A protein surface that mixes exposed strand backbone, hydrophobic side chains and carboxylates poses a chemical problem: a binder must cover the nonpolar parts while replacing the hydrogen bonds that polar groups made with water. The target here, a beta-lactamase class A catalytic domain-containing protein from Streptomycetaceae, presented such a surface to a 76-residue minibinder. Every structure and binding outcome described here was computed rather than measured.

Target sequence: MAVLALTSTVSCQVTGKEAVAAEDSGKPPLASAFSRAVPSPSPSSPSAAPSPMDTGDTVVKALEALPDGSGSYTIAVEDLDGQDSVVYGADAGGYDTASIVKVDILAALLLQAQDRGTSLTAEHKRLASVMIRSSDNAAADALWQTIGGAQGLDAANERLGLTATVAGGSGHWGLTQTTATDQLVLLEAVFGGESLLTSRSRDYVQSLMTDVVAGQRWGISAAAGAESAVALKNGWLPRTATGLWDVNSIGRITYEGHTLLVAVLSDGQSSQQAGINLVEQVATTAVKALVNTP

Starting binder: MKQDVTVTFSFDKDGEDGTARLTFSGFDESDPDALARVRDEVLAYMERNGMTPAIPRATVEIPDHPLLTRRRLLPL

In silico complex, binder last:
Amino acid sequence: MAVLALTSTVSCQVTGKEAVAAEDSGKPPLASAFSRAVPSPSPSSPSAAPSPMDTGDTVVKALEALPDGSGSYTIAVEDLDGQDSVVYGADAGGYDTASIVKVDILAALLLQAQDRGTSLTAEHKRLASVMIRSSDNAAADALWQTIGGAQGLDAANERLGLTATVAGGSGHWGLTQTTATDQLVLLEAVFGGESLLTSRSRDYVQSLMTDVVAGQRWGISAAAGAESAVALKNGWLPRTATGLWDVNSIGRITYEGHTLLVAVLSDGQSSQQAGINLVEQVATTAVKALVNTP
Amino acid sequence: MKQDVTVTFSFDKDGEDGTARLTFSGFDESDPDALARVRDEVLAYMERNGMTPAIPRATVEIPDHPLLTRRRLLPL
């Protein structure tokens, strides 16, 4: 449903079961000439709460200092209890999800069950478990079909707010296009306290992501503190046209008392290991910079 | 610096949930009241359209440079 603001021009795209169209009209919002001569705000004795601009600048500076590599990446980092997050990199171009889409498939499945007032069947729980914990592709194929394929995923994502994510065509769920911004929105739905997913659904997804098999625990876990209960899902895929790799890692970690949501997406990597090294370096650099911003 | 920002929120209307995105012009992050004004506009928009928050927060996306977007969570 598209709507207009009364006192300003507002571009509005409303999505959901009742709203499927985007419209744009109205007049500029009351622009706010809210400038007034304010004193320079000394932080009053500050302590430590960094401003959002300082935090973003610090993260960007740290990431820009990394050596140039092949391909491109994007990272989103949020302190889960904070009100701010940062997205850095070539996010707007979109990335293949590869296997990280399996978290989104499970979220869609759970949202559909909630709509019916039901819980997952024992078989769907079995499939979800191996899909997340072992990245099992046959389980993903089955649950993709269960949610209604691309149309089912896109419908769930519109409700969840993944507005730049487009489900893979022709049954290719791993070619779903996404952004680090949208993966952060998905992680907020799974790990945050306020979500369309019920607390039981969130606990279930979290339990599976905490229990990923040992050989698939690389990625954002490199940024975690020694005793962190890392919850993650990784994805990796050689692109047929180029032979270069997509390498992705998303989830929740803790570091120095902070609970963080992290999503790193990359493409154009010369090998799987090169992509893993990049993802780990980027995650570690951004997390340290965000947490240690003075 | 004044700029356009995107505000995303989840709503209930007539028994159905949905997501809305609004563009808010003239946002100036250096103004300490800027986020409060965005919140008031979102709440006014929701009231005019018979919506209530499905999730009691909105997200304000603030594009900074081509490689940097900051997001602010805004309680509703």

Each mutant carried one substitution in the binder and was compared with the working design, the best sequence up to that point.

## Mutant 1: Pro56Ile

Binder Pro56, in a loop, rested against target Glu194. Isoleucine was predicted to impair binding and was not kept. It still touched Glu194, but the binder shifted and its Arg57 lost salt bridges to target Glu188 and Glu194, which may explain the cost.

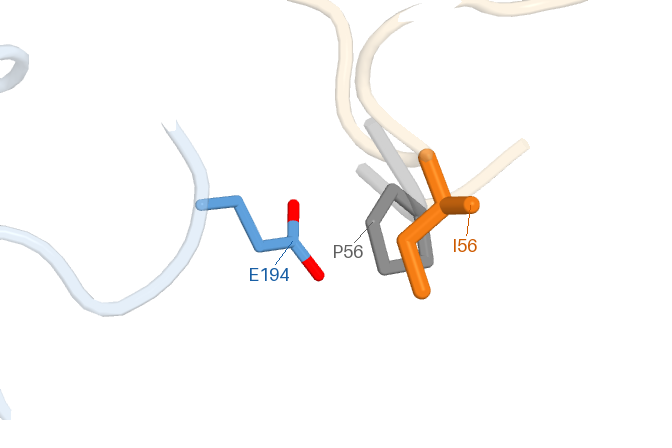
Pro56Ile beside target Glu194, with the old side chain gray, the new one orange and the target blue. These views use one predicted model apiece and draw its polar contacts as dashes; the text counts only contacts that most of the models share.

## Mutant 2: Arg37Leu

On the binder's helix, Arg37 lay against target Phe34. Leucine left predicted binding about the same and was set aside. It found no lasting partner, suggesting that the original contact contributed little.

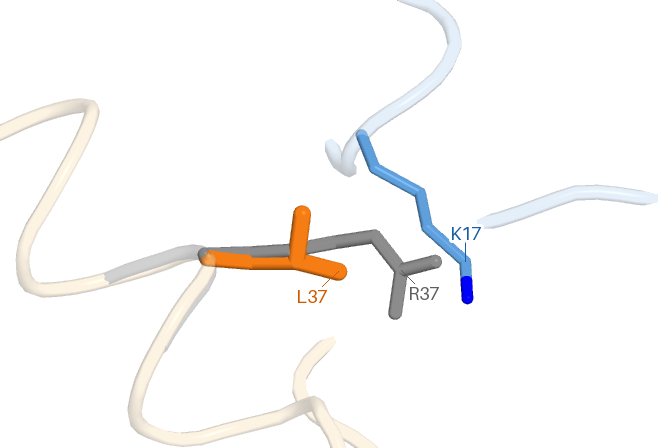
Arg37Leu near target Lys17, with the old binder overlaid on the new pose.

## Mutant 3: Leu73Arg

Leu73, on binder strand 4, touched target Gln83 and paired with its backbone. The arginine mutant was predicted to bind more tightly and became the working design. Arg73 kept the pairing, formed a salt bridge with target Glu78 and hydrogen-bonded to the backbone of target Leu80 and Gly82. These oxygen atoms probably suited a guanidinium group better than a hydrocarbon. The binder also shifted, separating its Asp64 from the like-charged target Asp57.

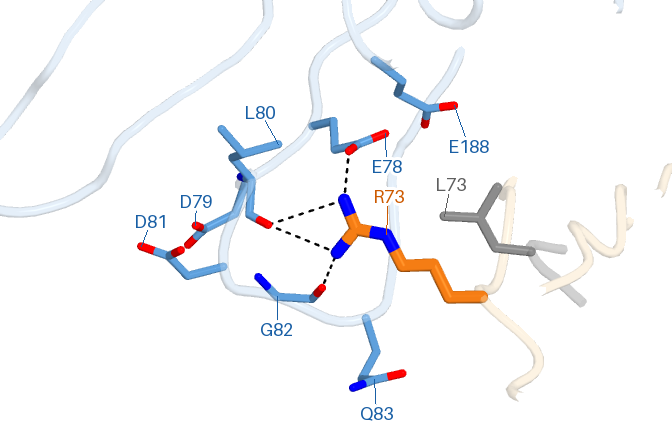
Leu73Arg among target Glu78, Leu80, Gly82 and Gln83.

## Mutant 4: Leu68Gln

Leu68, also on binder strand 4, sat against target Gly56 and Val60. Glutamine was predicted to diminish binding greatly, so leucine stayed. Only the Val60 contact survived, and the amide probably shed water without gaining hydrogen bonds in return.

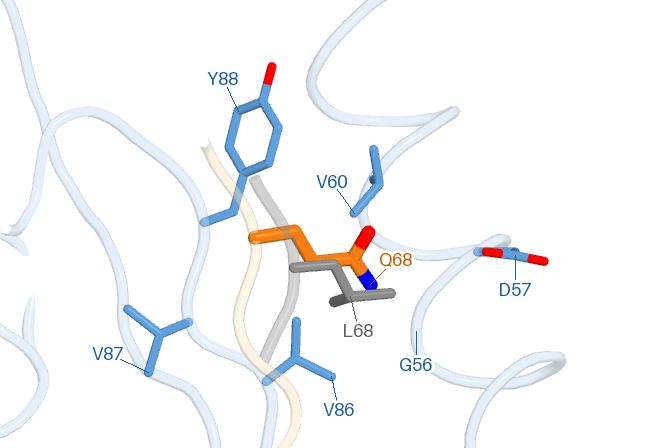
Leu68Gln with target Gly56, Val60, Val86 and Tyr88.

## Mutant 5: Ser10Leu

Ser10, on binder strand 1, only grazed target Arg159. Leucine was predicted to boost binding and was carried forward. It reached target Leu160 and Leu196, probably burying hydrophobic surface that the small, polar serine could not cover.

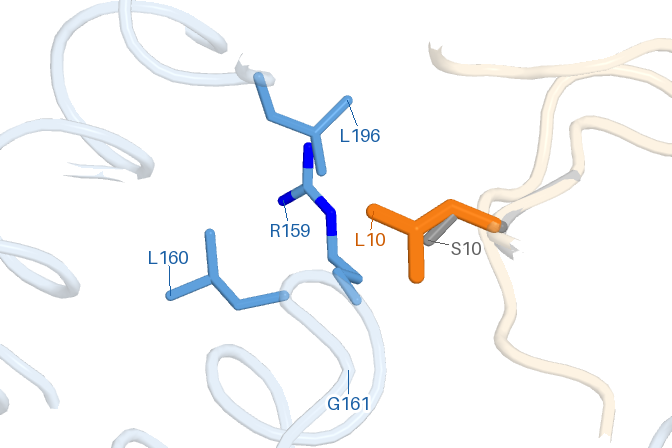
Ser10Leu near target Arg159, Leu160 and Leu196, with the old binder overlaid on the new pose.

## Mutant 6: Arg71Tyr

From binder strand 4, Arg71 hydrogen-bonded to target Ser85, touched Leu184 and formed a salt bridge with Glu188. Tyrosine made little difference to predicted binding and was not adopted. It preserved the backbone pairing with Ser85, contacted target Val87 and Thr181, and hydrogen-bonded to the latter. These gains may have offset the lost salt bridge.

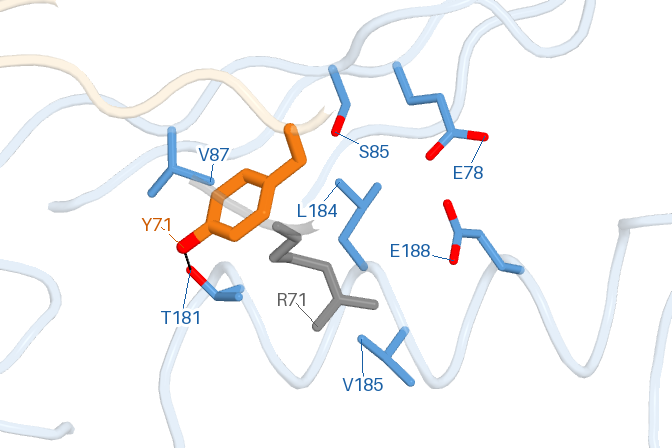
Arg71Tyr among target Ser85, Val87, Thr181, Leu184 and Glu188.

## Mutant 7: Leu67Lys

Binder loop residue Leu67 lay against target Tyr88 and Gly89, pairing with the glycine's backbone. By the model, the lysine mutant was more likely to bind, and it became the working design. Lys67 retained the pairing and the Tyr88 contact but formed no salt bridge. The benefit may have been indirect: binder His65 now reached target Val60, and binder Leu68 reached target Val59 and Val86.

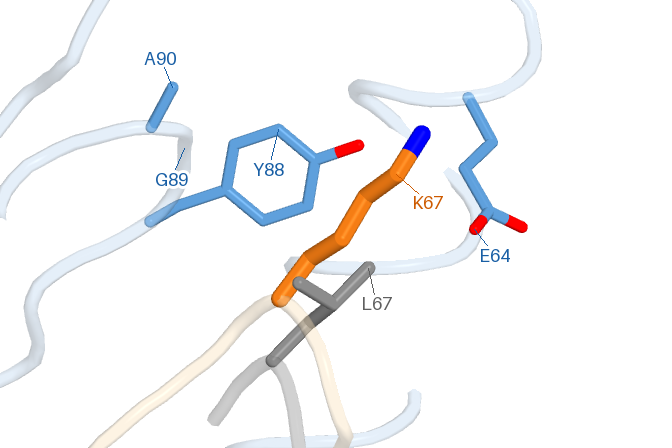
Leu67Lys beside target Glu64, Tyr88 and Gly89.

## Mutant 8: Pro56Thr

Binder Pro56 still leaned on target Glu194. With threonine, predicted binding was essentially unchanged, and proline stayed. Thr56 added hydrogen bonds to Glu194, while binder Arg57 lost that partner but kept target Glu188. Either the new bonds or the surviving salt bridge could explain why threonine was tolerated where isoleucine was not.

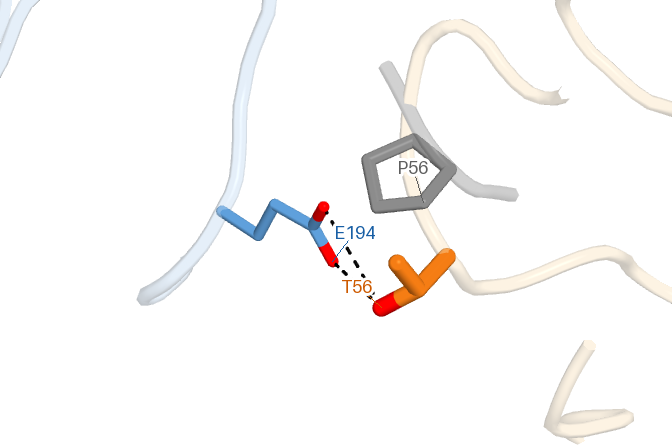
Pro56Thr beside target Glu194.

## Mutant 9: Tyr45Asn

Tyr45, on the binder's helix, brushed target Val10. The asparagine mutant was predicted to bind about equally well and was not retained. Asn45 made no steady contact, so the ring had probably added little to the interface.

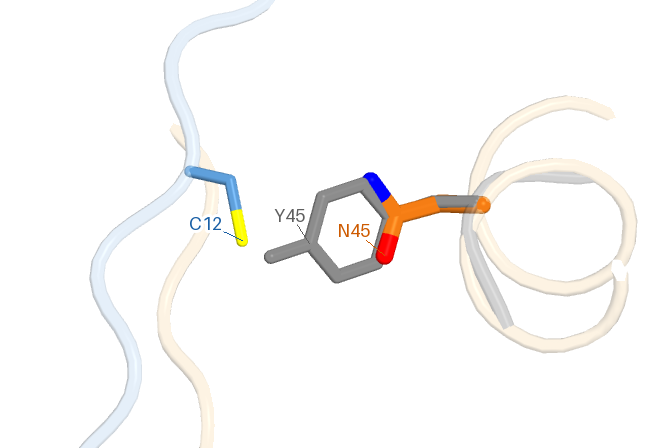
Tyr45Asn near target Cys12, with the old binder overlaid on the new pose.

## Mutant 10: Arg72Thr

Arg72, on binder strand 4, made only glancing contact with target Gln83. Threonine was predicted to be roughly neutral and was dropped. It hydrogen-bonded to target Asp84 and the Gln83 backbone, perhaps merely replacing bonds to water.

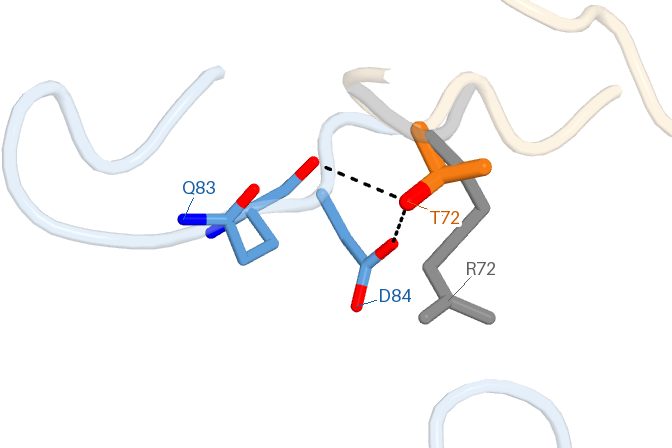
Arg72Thr near target Gln83 and Asp84, with the old binder overlaid on the new pose.

## Mutant 11: Ile55Lys

Binder loop residue Ile55 touched target Ser195. The lysine mutant was predicted to bind more weakly and was discarded. Lys55 lay against target Glu194 without forming a salt bridge. In the shifted complex, binder Leu10 lost target Leu196 and binder Arg57 lost its bridge to target Glu188, both plausible sources of the penalty.

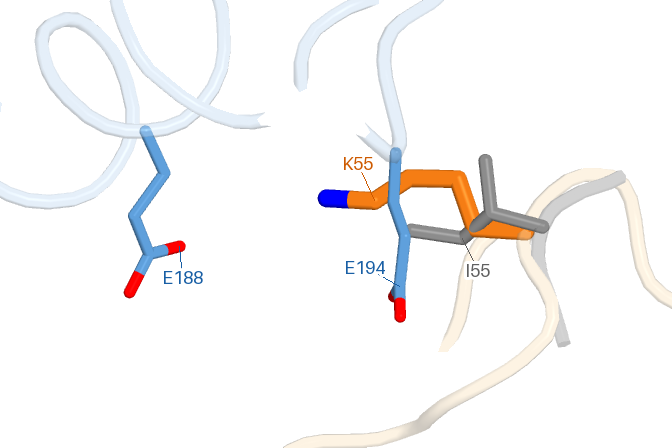
Ile55Lys near target Glu188 and Glu194, with the old binder overlaid on the new pose.

## Mutant 12: Leu68Phe

Binder Leu68 now nestled among target Gly56, Val59, Val60, Val86 and Tyr88. Phenylalanine was predicted to impair binding, and leucine remained. The ring kept these contacts except Val59, while binder His65 lost target Val60. Together with the glutamine result, this suggested a patch sensitive to shape as well as hydrophobicity.

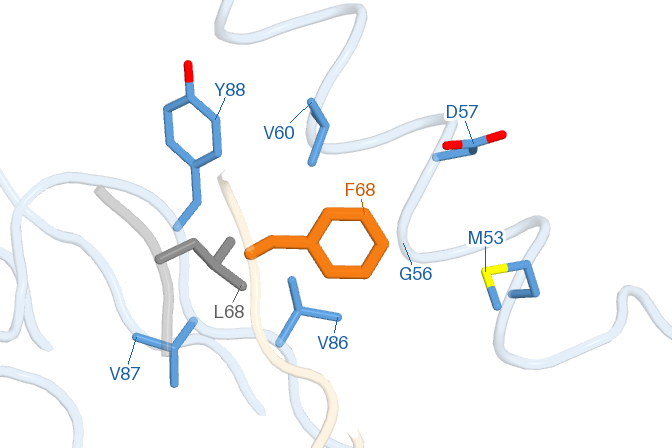
Leu68Phe among target Gly56, Val60, Val86 and Tyr88.

## Mutant 13: Phe24Val

Phe24, on binder strand 2, contacted target Val14. Predicted binding held about level with valine, which was not taken forward. The shorter side chain had no stable target contact, implying that the aromatic packing was dispensable.

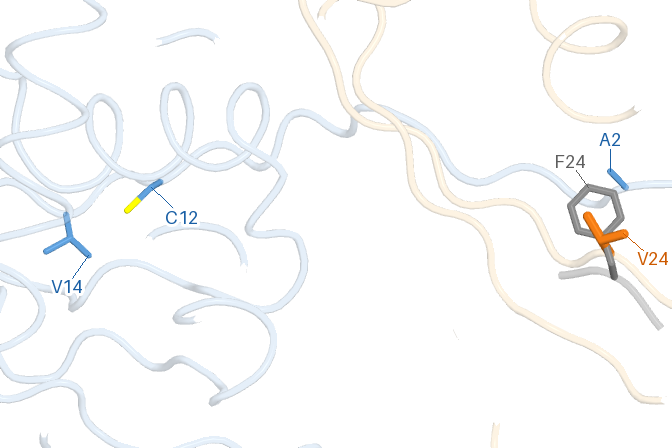
Phe24Val near target Ala2, Cys12 and Val14.

## Mutant 14: Ser25Glu

Ser25, next along that binder strand, hydrogen-bonded to the backbone of target Val14. The glutamate mutant was about as likely to bind, by the model, and serine stayed. Glu25 bonded through its backbone to target Ser8 instead, apparently an even exchange.

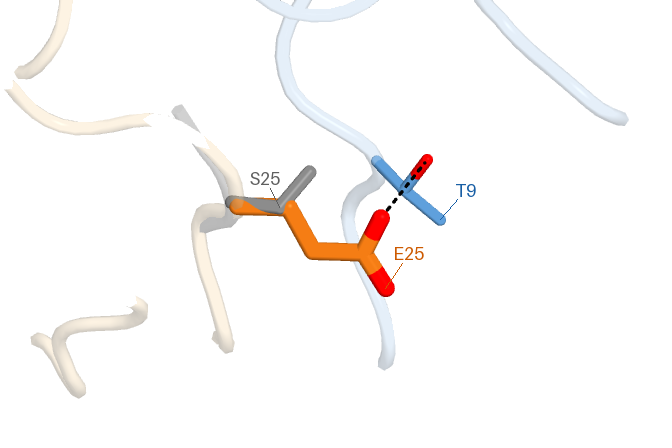
Ser25Glu near target Thr9, with the old binder overlaid on the new pose.

## Mutant 15: Arg39Gln

Arg39, on the binder's helix, had no consistent target partner. Glutamine had no clear effect on predicted binding and was left out. It too stayed off the target, as expected for a position outside the interface.

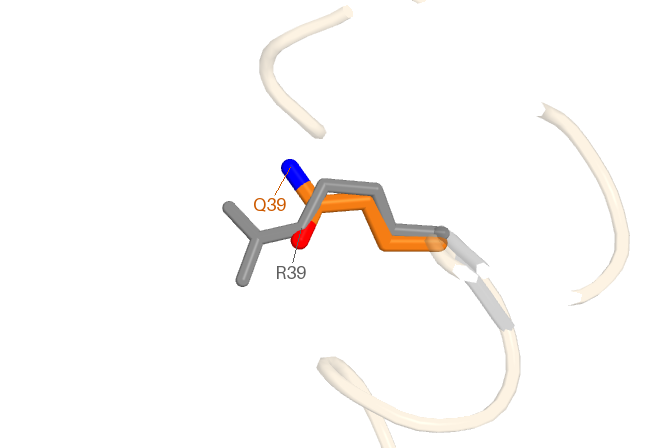
Arg39Gln, with the old binder overlaid on the new pose and no target residue close enough to draw.

## Mutant 16: Leu22His

Leu22, on binder strand 2, rested on target Val10 and Cys12. Histidine was predicted neither to improve nor to impair binding appreciably, so leucine stayed. His22 touched only Val10, suggesting that packing against Cys12 mattered little.

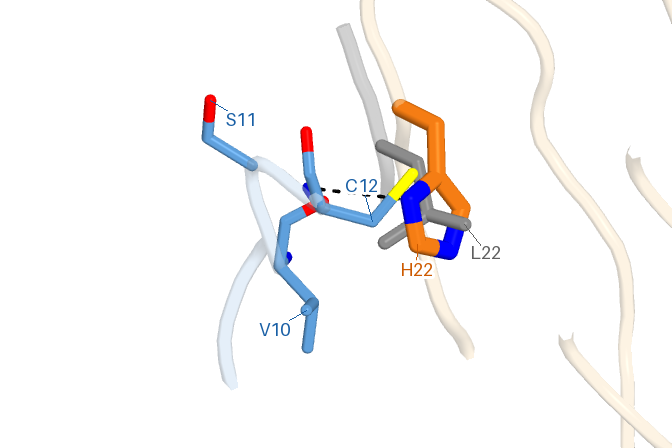
Leu22His beside target Val10, Ser11 and Cys12.

## Mutant 17: Glu16Arg

Glu16, also on binder strand 2, touched target Leu4. Reversing the charge with arginine left predicted binding much as before, and the substitution was not kept. Arg16 lay against the like-charged target Lys17; the contacts did not explain why this carried no evident cost.

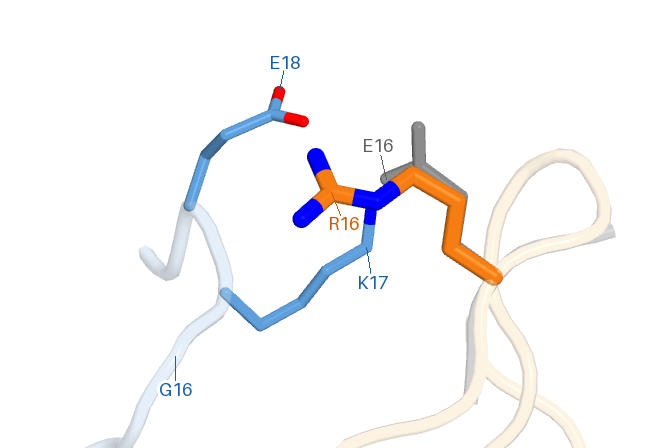
Glu16Arg near target Gly16, Lys17 and Glu18, with the old binder overlaid on the new pose.

## The best design and what the predictions favored

The best design combined Ser10Leu/Leu67Lys/Leu73Arg. It was predicted to bind far more tightly than the starting binder, and its interface was modelled with confidence.

Final binder: MKQDVTVTFLFDKDGEDGTARLTFSGFDESDPDALARVRDEVLAYMERNGMTPAIPRATVEIPDHPKLTRRRRLPL

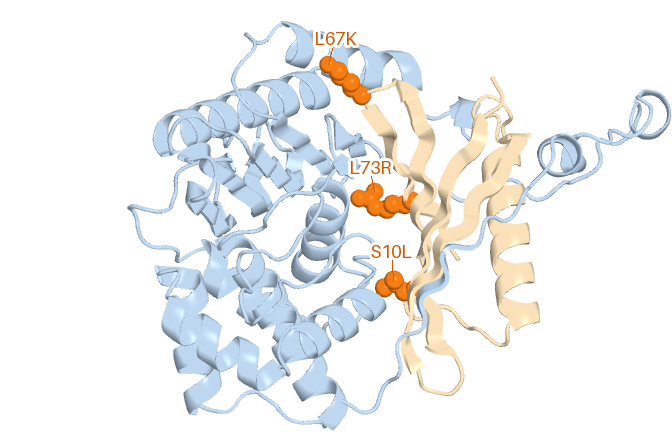
The final complex, with the target pale blue, the binder pale orange and the Ser10Leu/Leu67Lys/Leu73Arg side chains as orange spheres.

The predictions favored a binder that paired backbones with the target, through binder positions 67, 69 and 71 against target Gly89, Val87 and Ser85, with side chains matched to each neighbouring patch. Binder position 68 did best with leucine against the valine-rich surface, and position 10 with leucine reaching target Leu160 and Leu196. Position 73 favored arginine, which could engage target Glu78 and nearby backbone oxygens. Position 67 favored lysine, possibly through its neighbours' packing. Because the binder shifted with every substitution, these explanations remained inferences.

The substitutions tested on the binder's helix and strand 2, and at positions 71 and 72, made little predicted difference. The changes to avoid, by the model, were a polar amide or, less severely, an aromatic ring at binder position 68, along with lysine at 55 and isoleucine at 56. Both of those loop substitutions broke the salt bridge between binder Arg57 and target Glu188, which therefore appeared worth preserving.